# Designing a minibinder against a NifU family protein

The target is a bacterial NifU family protein, and the sequence used here may be a single domain of it.

Target sequence: MSDLVQIVAEPTPNPNSMKFSWGSPVLDEGGPFDFPNAAAAEKSSPLAARIFRQNGVLGVFIARDFVSVTRHPGVGWEGLQGGIADVLREHVASGEAAVSAEAVTAPPAADPGDIESRIRAILDRDIRPAVAMDGGDIQFVGYNAGVVMLQMKGSCSGCPSSTATLKMGVENRLRQEIPEITEVLAMM

Starting minibinder, 88 residues: SNHIAEAKLIEDKDGNIYMVTLRVKESEYDRVADKMFEFFRDINEIIERLGEPSKKDVERIIEKFREFARKQKGVPVEVDVKILKENQ

The two are predicted to dock like this:
Amino acid sequence: MSDLVQIVAEPTPNPNSMKFSWGSPVLDEGGPFDFPNAAAAEKSSPLAARIFRQNGVLGVFIARDFVSVTRHPGVGWEGLQGGIADVLREHVASGEAAVSAEAVTAPPAADPGDIESRIRAILDRDIRPAVAMDGGDIQFVGYNAGVVMLQMKGSCSGCPSSTATLKMGVENRLRQEIPEITEVLAMM
Amino acid sequence: SNHIAEAKLIEDKDGNIYMVTLRVKESEYDRVADKMFEFFRDINEIIERLGEPSKKDVERIIEKFREFARKQKGVPVEVDVKILKENQ
């Protein structure tokens, strides 16, 4: 009988996402499940709801063998990672199910971390080289529920026509490959 | 979408996080774009001077967004406020 389970925290290609696992299944059946906000979590997953109580959690994804947590980009991982690991240890020790029995009937969800990785690849390949020629850059800030958040940097950050042209080009290009995307926000 | 959306994230002293967004139809954006950029610059200066805004400071900032939107004659500007994190 183990006193404490070891929570393994692994970075992902998305710096706003962290993957947590502990060597045994998170889910016994169903899933994966995506919880894009605390209200959704409160309905269906006591585990996700507890994770949302940590400062700066934007989303929780629960798969059979891992939990991914998406942070608010303005919040560092240092303290947040430890808080999430504590919640997960308590969950494992409790023996409680990660999701409610009612939630098990929901269709499988796509991993938001995979969507964010694809967004970064498109930006790096198709957009950032052209913006760099003008002395600017685009920083990927985050993704949640169809909405992409970007920050413009450098010479483009104070230019309205650059913002409009960029948003239109980025939004069109992203939606060609990722139809779930509905909107691009320019973070100011 | 057919809107240009520009947003500011604000954290108050209690750790609540707000996202305040202005949305303008793409076809109208050029008419308000310079004013929107100046507005966000002014907001950023206010937040920087406050350091750690109170909840009441954030409410005043949100009202500035609504006032800005009302002043744009002939161009509908939508204000959206989301609380991303609430500690109380």

The site combines the target's C-terminal stretch, E183 to M188, with a helical surface that includes P160, T163, A164 and M168. In the starting design, the binder's first strand pairs with that stretch through backbone hydrogen bonds, while its first helix rests against the helical surface.

All structures and binding outcomes described here are computed predictions, not measurements. Each variant is compared with its parent, the best design up to that point.

## 1. E26H

What happens when histidine replaces glutamate in the binder's first helix?

Result: E26H is predicted to be neutral. Both side chains lie against target M168, which suggests that this contact needs no negative charge. Elsewhere, binder E6 gains a salt bridge to target K167, and binder Y29 loses contact with target P160. The parent is unchanged.

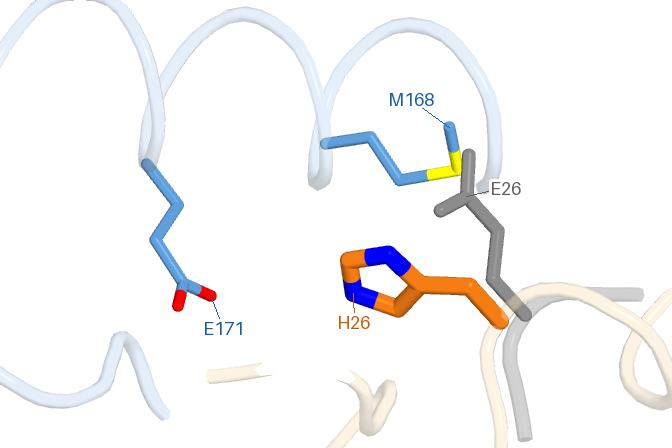
E26H beside target M168 and E171, with the old side chain gray, the new one orange and target residues blue. These views use one predicted model apiece and draw its polar contacts as dashes; the discussion ignores those that don't recur across predictions.

## 2. A7L

How does leucine fare in place of alanine in the binder's first strand?

Result: A7L is predicted to be strongly deleterious and is dropped. Binder A7 makes backbone hydrogen bonds to target A186 and M188 and touches M187. With leucine, no reliable complex emerges, perhaps because the larger side chain crowds the paired strands.

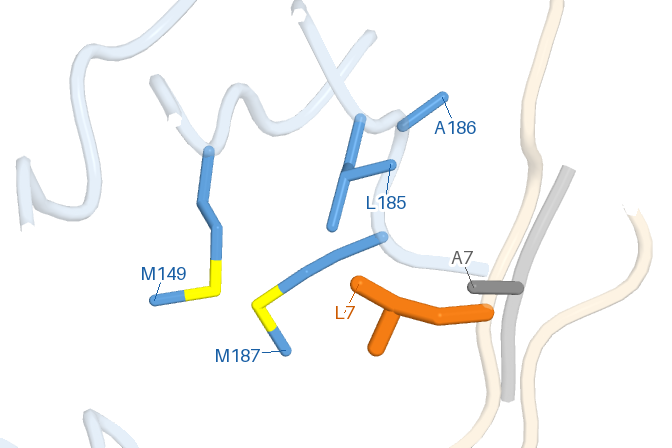
A7L with target M149, L185, A186 and M187.

## 3. T21V

What does exchanging threonine for valine do in the binder's second strand?

Result: The prediction for T21V is beneficial, making this variant the parent. Threonine only grazes target L185, whereas valine settles against it. Replacing a hydroxyl with a methyl group preserves the shape and probably suits this nonpolar neighbor better. Binder A7 also gains contact with L185, and binder K85 forms a hydrogen bond to target N55.

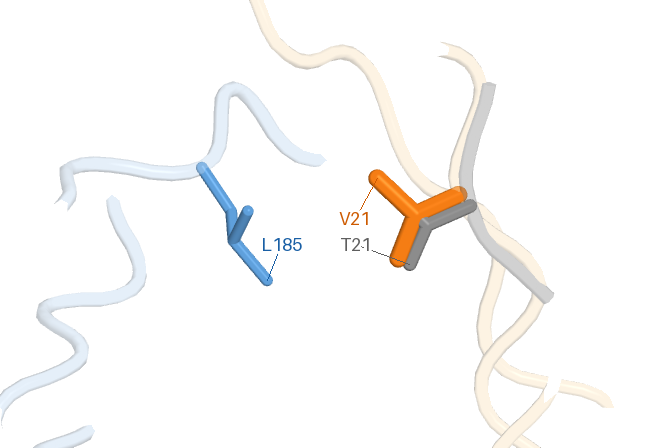
T21V next to target L185.

## 4. A7M

What is the effect of methionine at binder position 7?

Result: A7M is predicted to be deleterious, so alanine stays. Methionine preserves the backbone hydrogen bonds and the contacts with target L185 and M187, and it also reaches M149. However, binder I17 loses touch with target H72, and binder K85 loses its hydrogen bond to target N55. A flexible chain may fit more easily than branched leucine while still being too bulky. An added contact does not guarantee a better design.

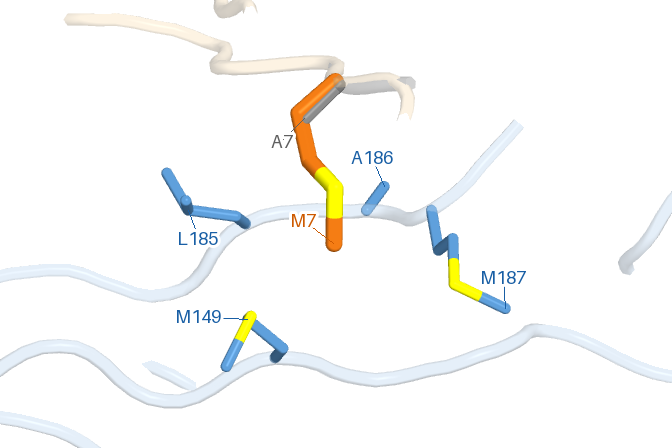
A7M with target M149, L185, A186 and M187.

## 5. P53L

Does replacing a proline with leucine in a binder loop matter?

Result: P53L comes out neutral in the prediction and is not kept. Neither residue makes lasting contact with the target. Elsewhere, binder F37 gains contact with target G158, while the hydrogen bond from binder K85 to target N55 disappears.

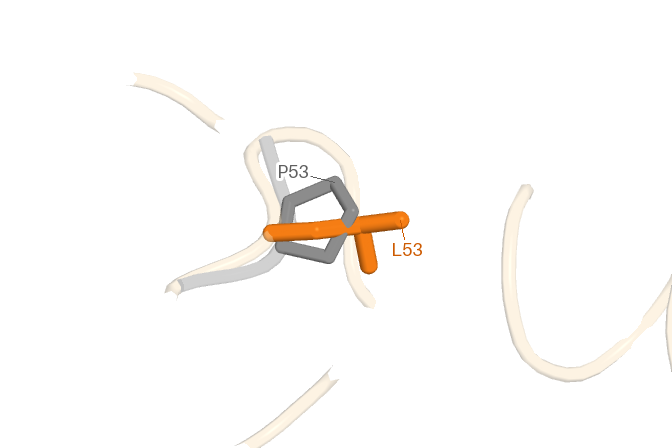
P53L, with the old binder overlaid on the new pose and no target residue near enough to draw.

## 6. A5V

What follows when valine replaces A5 in the binder's first strand?

Result: A strongly deleterious effect is predicted for A5V, and the parent stands. Alanine touches target E183 and pairs its backbone with target A186. The valine variant cannot be placed on the target with confidence, possibly because there is too little room beside the paired backbones.

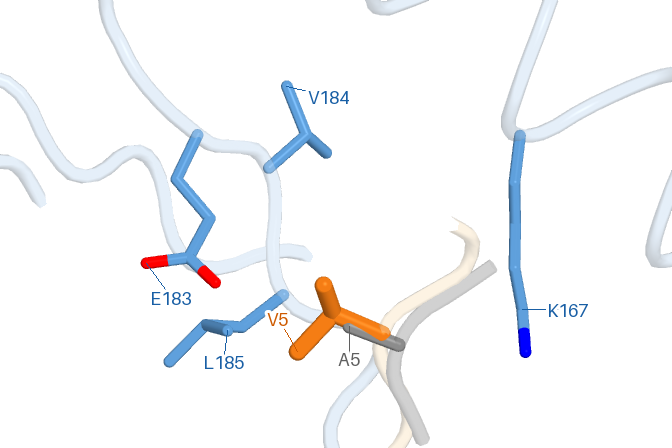
A5V with target K167, E183, V184 and L185.

## 7. A5Y

How does tyrosine behave at the same position?

Result: A5Y is also predicted to be strongly deleterious and is discarded. Again, no dependable binding arrangement is found. Valine and tyrosine differ in shape and polarity, but both are larger than alanine, so limited space is the simplest inference.

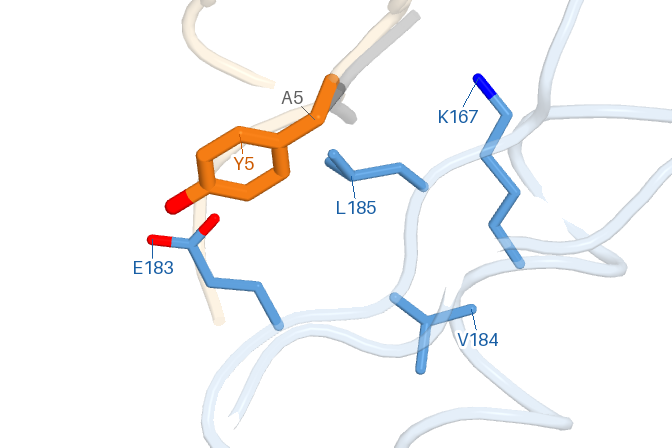
A5Y with target K167, E183, V184 and L185.

## 8. E6L

What happens when leucine replaces the glutamate between binder A5 and A7?

Result: E6L is predicted to be beneficial and joins T21V in the parent. Both side chains contact target M188, but leucine is plausibly a better partner for a nonpolar methionine. Side chains alternate sides along a strand, which may explain why position 6 has room that its neighbors lack.

The binder's helix may contribute too: Y29 gains a hydrogen bond to the backbone of target P160, and F37 now meets target G158 and C159. The hydrogen bond between binder K85 and target N55 is lost, so it appears dispensable.

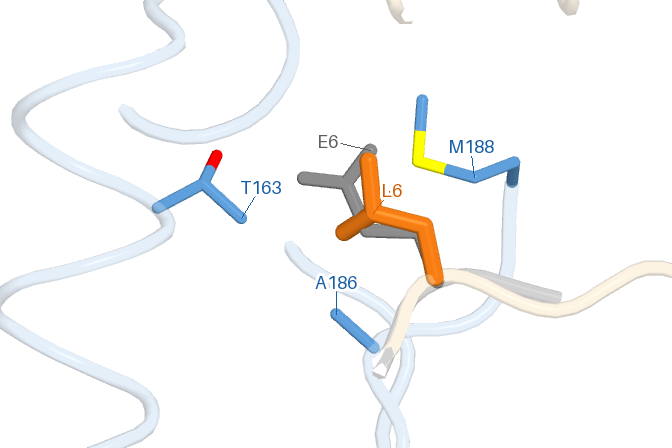
E6L with target T163, A186 and M188.

## 9. D34K

What does reversing a charge in the binder's first helix do?

Result: The predicted effect of D34K is neutral, and aspartate stays. It only brushes target P160, and lysine finds no stable partner on the target, so the charge here seems to matter little.

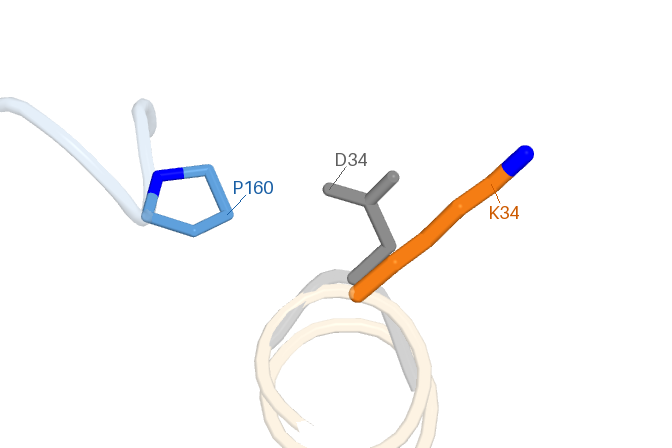
D34K near target P160.

## 10. R23M

How does methionine compare with arginine in the binder's second strand?

Result: R23M is predicted to be strongly deleterious, so arginine is retained. Binder R23 lies against target E183 and forms a salt bridge with it. Methionine is long but uncharged, and the variant yields no trustworthy complex. The charge pair probably helps anchor the binder.

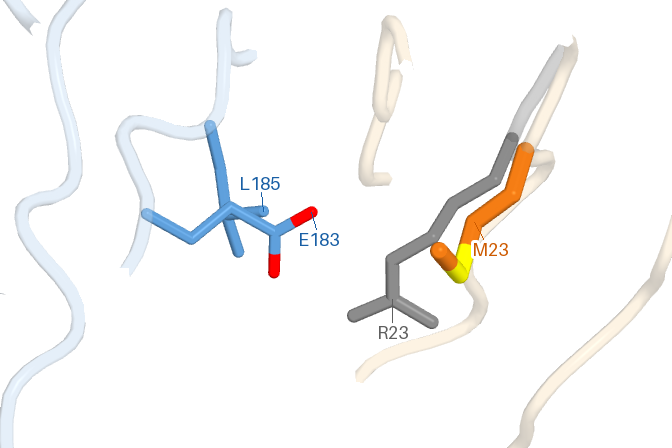
R23M with target E183 and L185, the variant overlaid on the earlier design's pose.

## 11. K85R

What comes of exchanging lysine for arginine in the binder's third strand?

Result: K85R is neutral by prediction and is not carried forward. Lysine rests against target N55, while arginine keeps the positive charge but only skims that residue. This contact seems to contribute little.

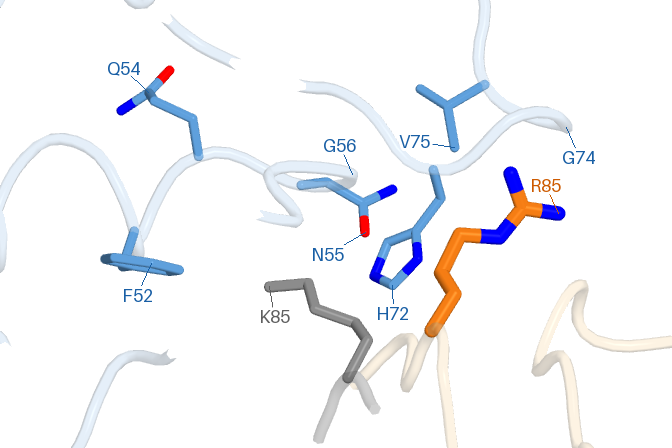
K85R with target F52, Q54, N55, G56, H72, G74 and V75.

## 12. M19R

What happens when arginine replaces M19 in the binder's second strand?

Result: A beneficial effect is predicted for M19R, which enters the parent alongside E6L and T21V. Methionine contacts target L185, and arginine keeps that contact while extending to target M149. Binder L84 also comes against M149. No new salt bridge appears, so the gain may come from arginine's long side chain lying along this nonpolar patch.

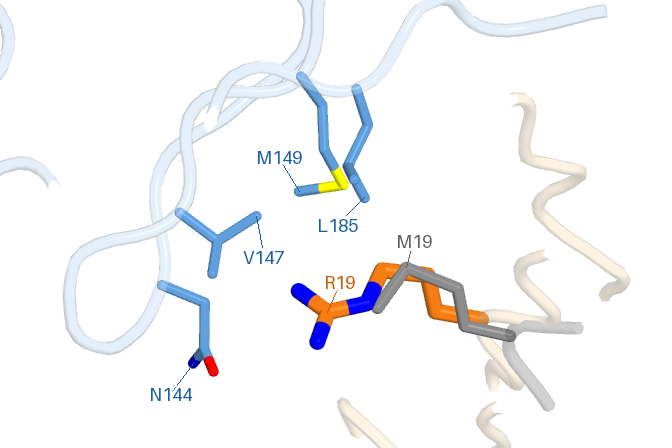
M19R with target N144, V147, M149 and L185.

## 13. F37L

How does leucine fare in place of phenylalanine in the binder's first helix?

Result: F37L is predicted to be deleterious and is set aside. Phenylalanine spans target G158, C159, P160, T163 and M188, whereas leucine reaches only P160 and M188. The broad ring probably covers this surface better. Other contacts also go: binder R19 with target M149, the close packing of binder R23 against target E183, and a hydrogen bond from binder N44 to the backbone of target M188.

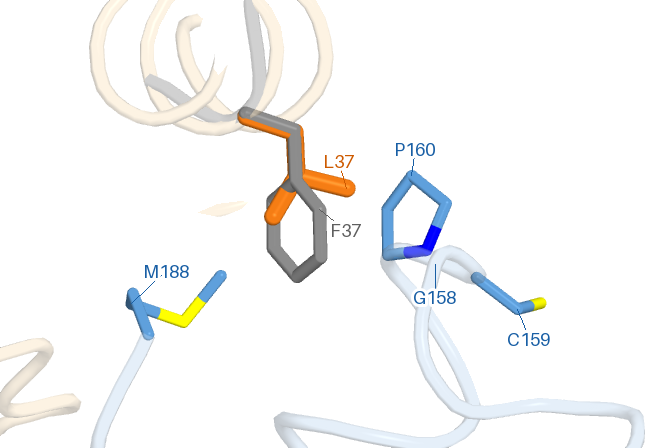
F37L with target G158, C159, P160 and M188, the old binder overlaid on the new pose.

## 14. M36L

What does leucine do at the neighboring helix position?

Result: For M36L the prediction is neutral, leaving the parent as it is. Neither side chain engages the target consistently. Binder R19 loses contact with target M149 at no evident cost, so that contact alone may not explain the benefit of M19R.

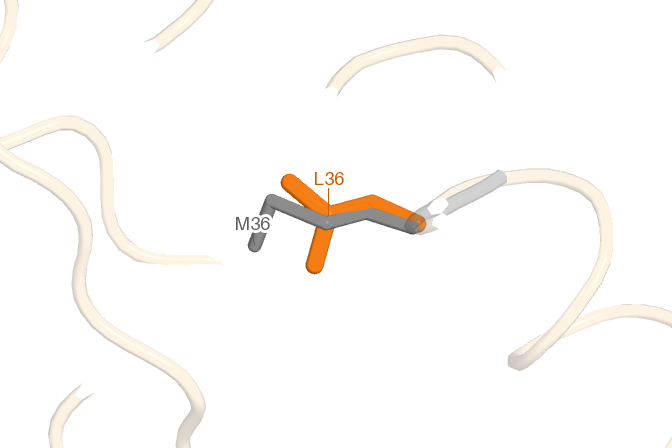
M36L, with no target residue near enough to draw.

## 15. I4V

What is the effect of shortening isoleucine to valine in the binder's first strand?

Result: I4V is predicted to be neutral and is not adopted. Isoleucine touches target A164 and M168, while valine reaches only A164. Binder N44 also loses its hydrogen bond to the backbone of target M188. Neither lost interaction appears essential.

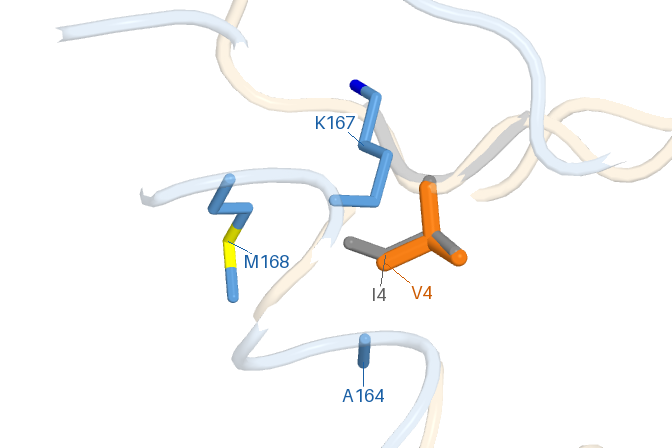
I4V with target A164, K167 and M168.

## The final design

The best design carries E6L/M19R/T21V. It is predicted to be far better than the starting design, and its interface is modelled with confidence.

Final sequence: SNHIALAKLIEDKDGNIYRVVLRVKESEYDRVADKMFEFFRDINEIIERLGEPSKKDVERIIEKFREFARKQKGVPVEVDVKILKENQ

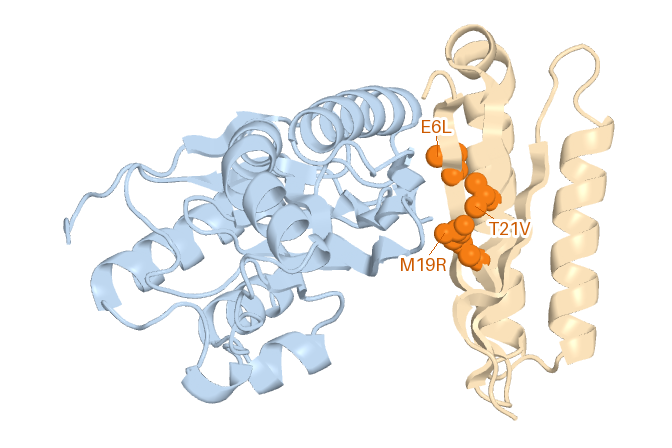
The final complex, with the target pale blue, the binder pale orange and the substituted side chains of E6L/M19R/T21V as orange spheres.

## What this target wants from a binder

The predictions favor a binder strand that pairs with the backbone of target A186 and M188, with alanine at binder positions 5 and 7. Between them, nonpolar leucine is preferred to glutamate against target M188.

On the binder's second strand, they favor R23 for its salt bridge to target E183, valine at position 21 against target L185, and arginine at position 19 along target L185 and M149. In the binder's first helix, they favor aromatic F37, which spans the surface from target G158 and P160 to M188.

The substitutions to avoid, according to the predictions, are larger side chains at binder positions 5 and 7, loss of the positive charge at 23, and a smaller aliphatic residue at 37. Binder positions 4, 26, 34, 36, 53 and 85 tolerate the one substitution tried at each, with no predicted gain.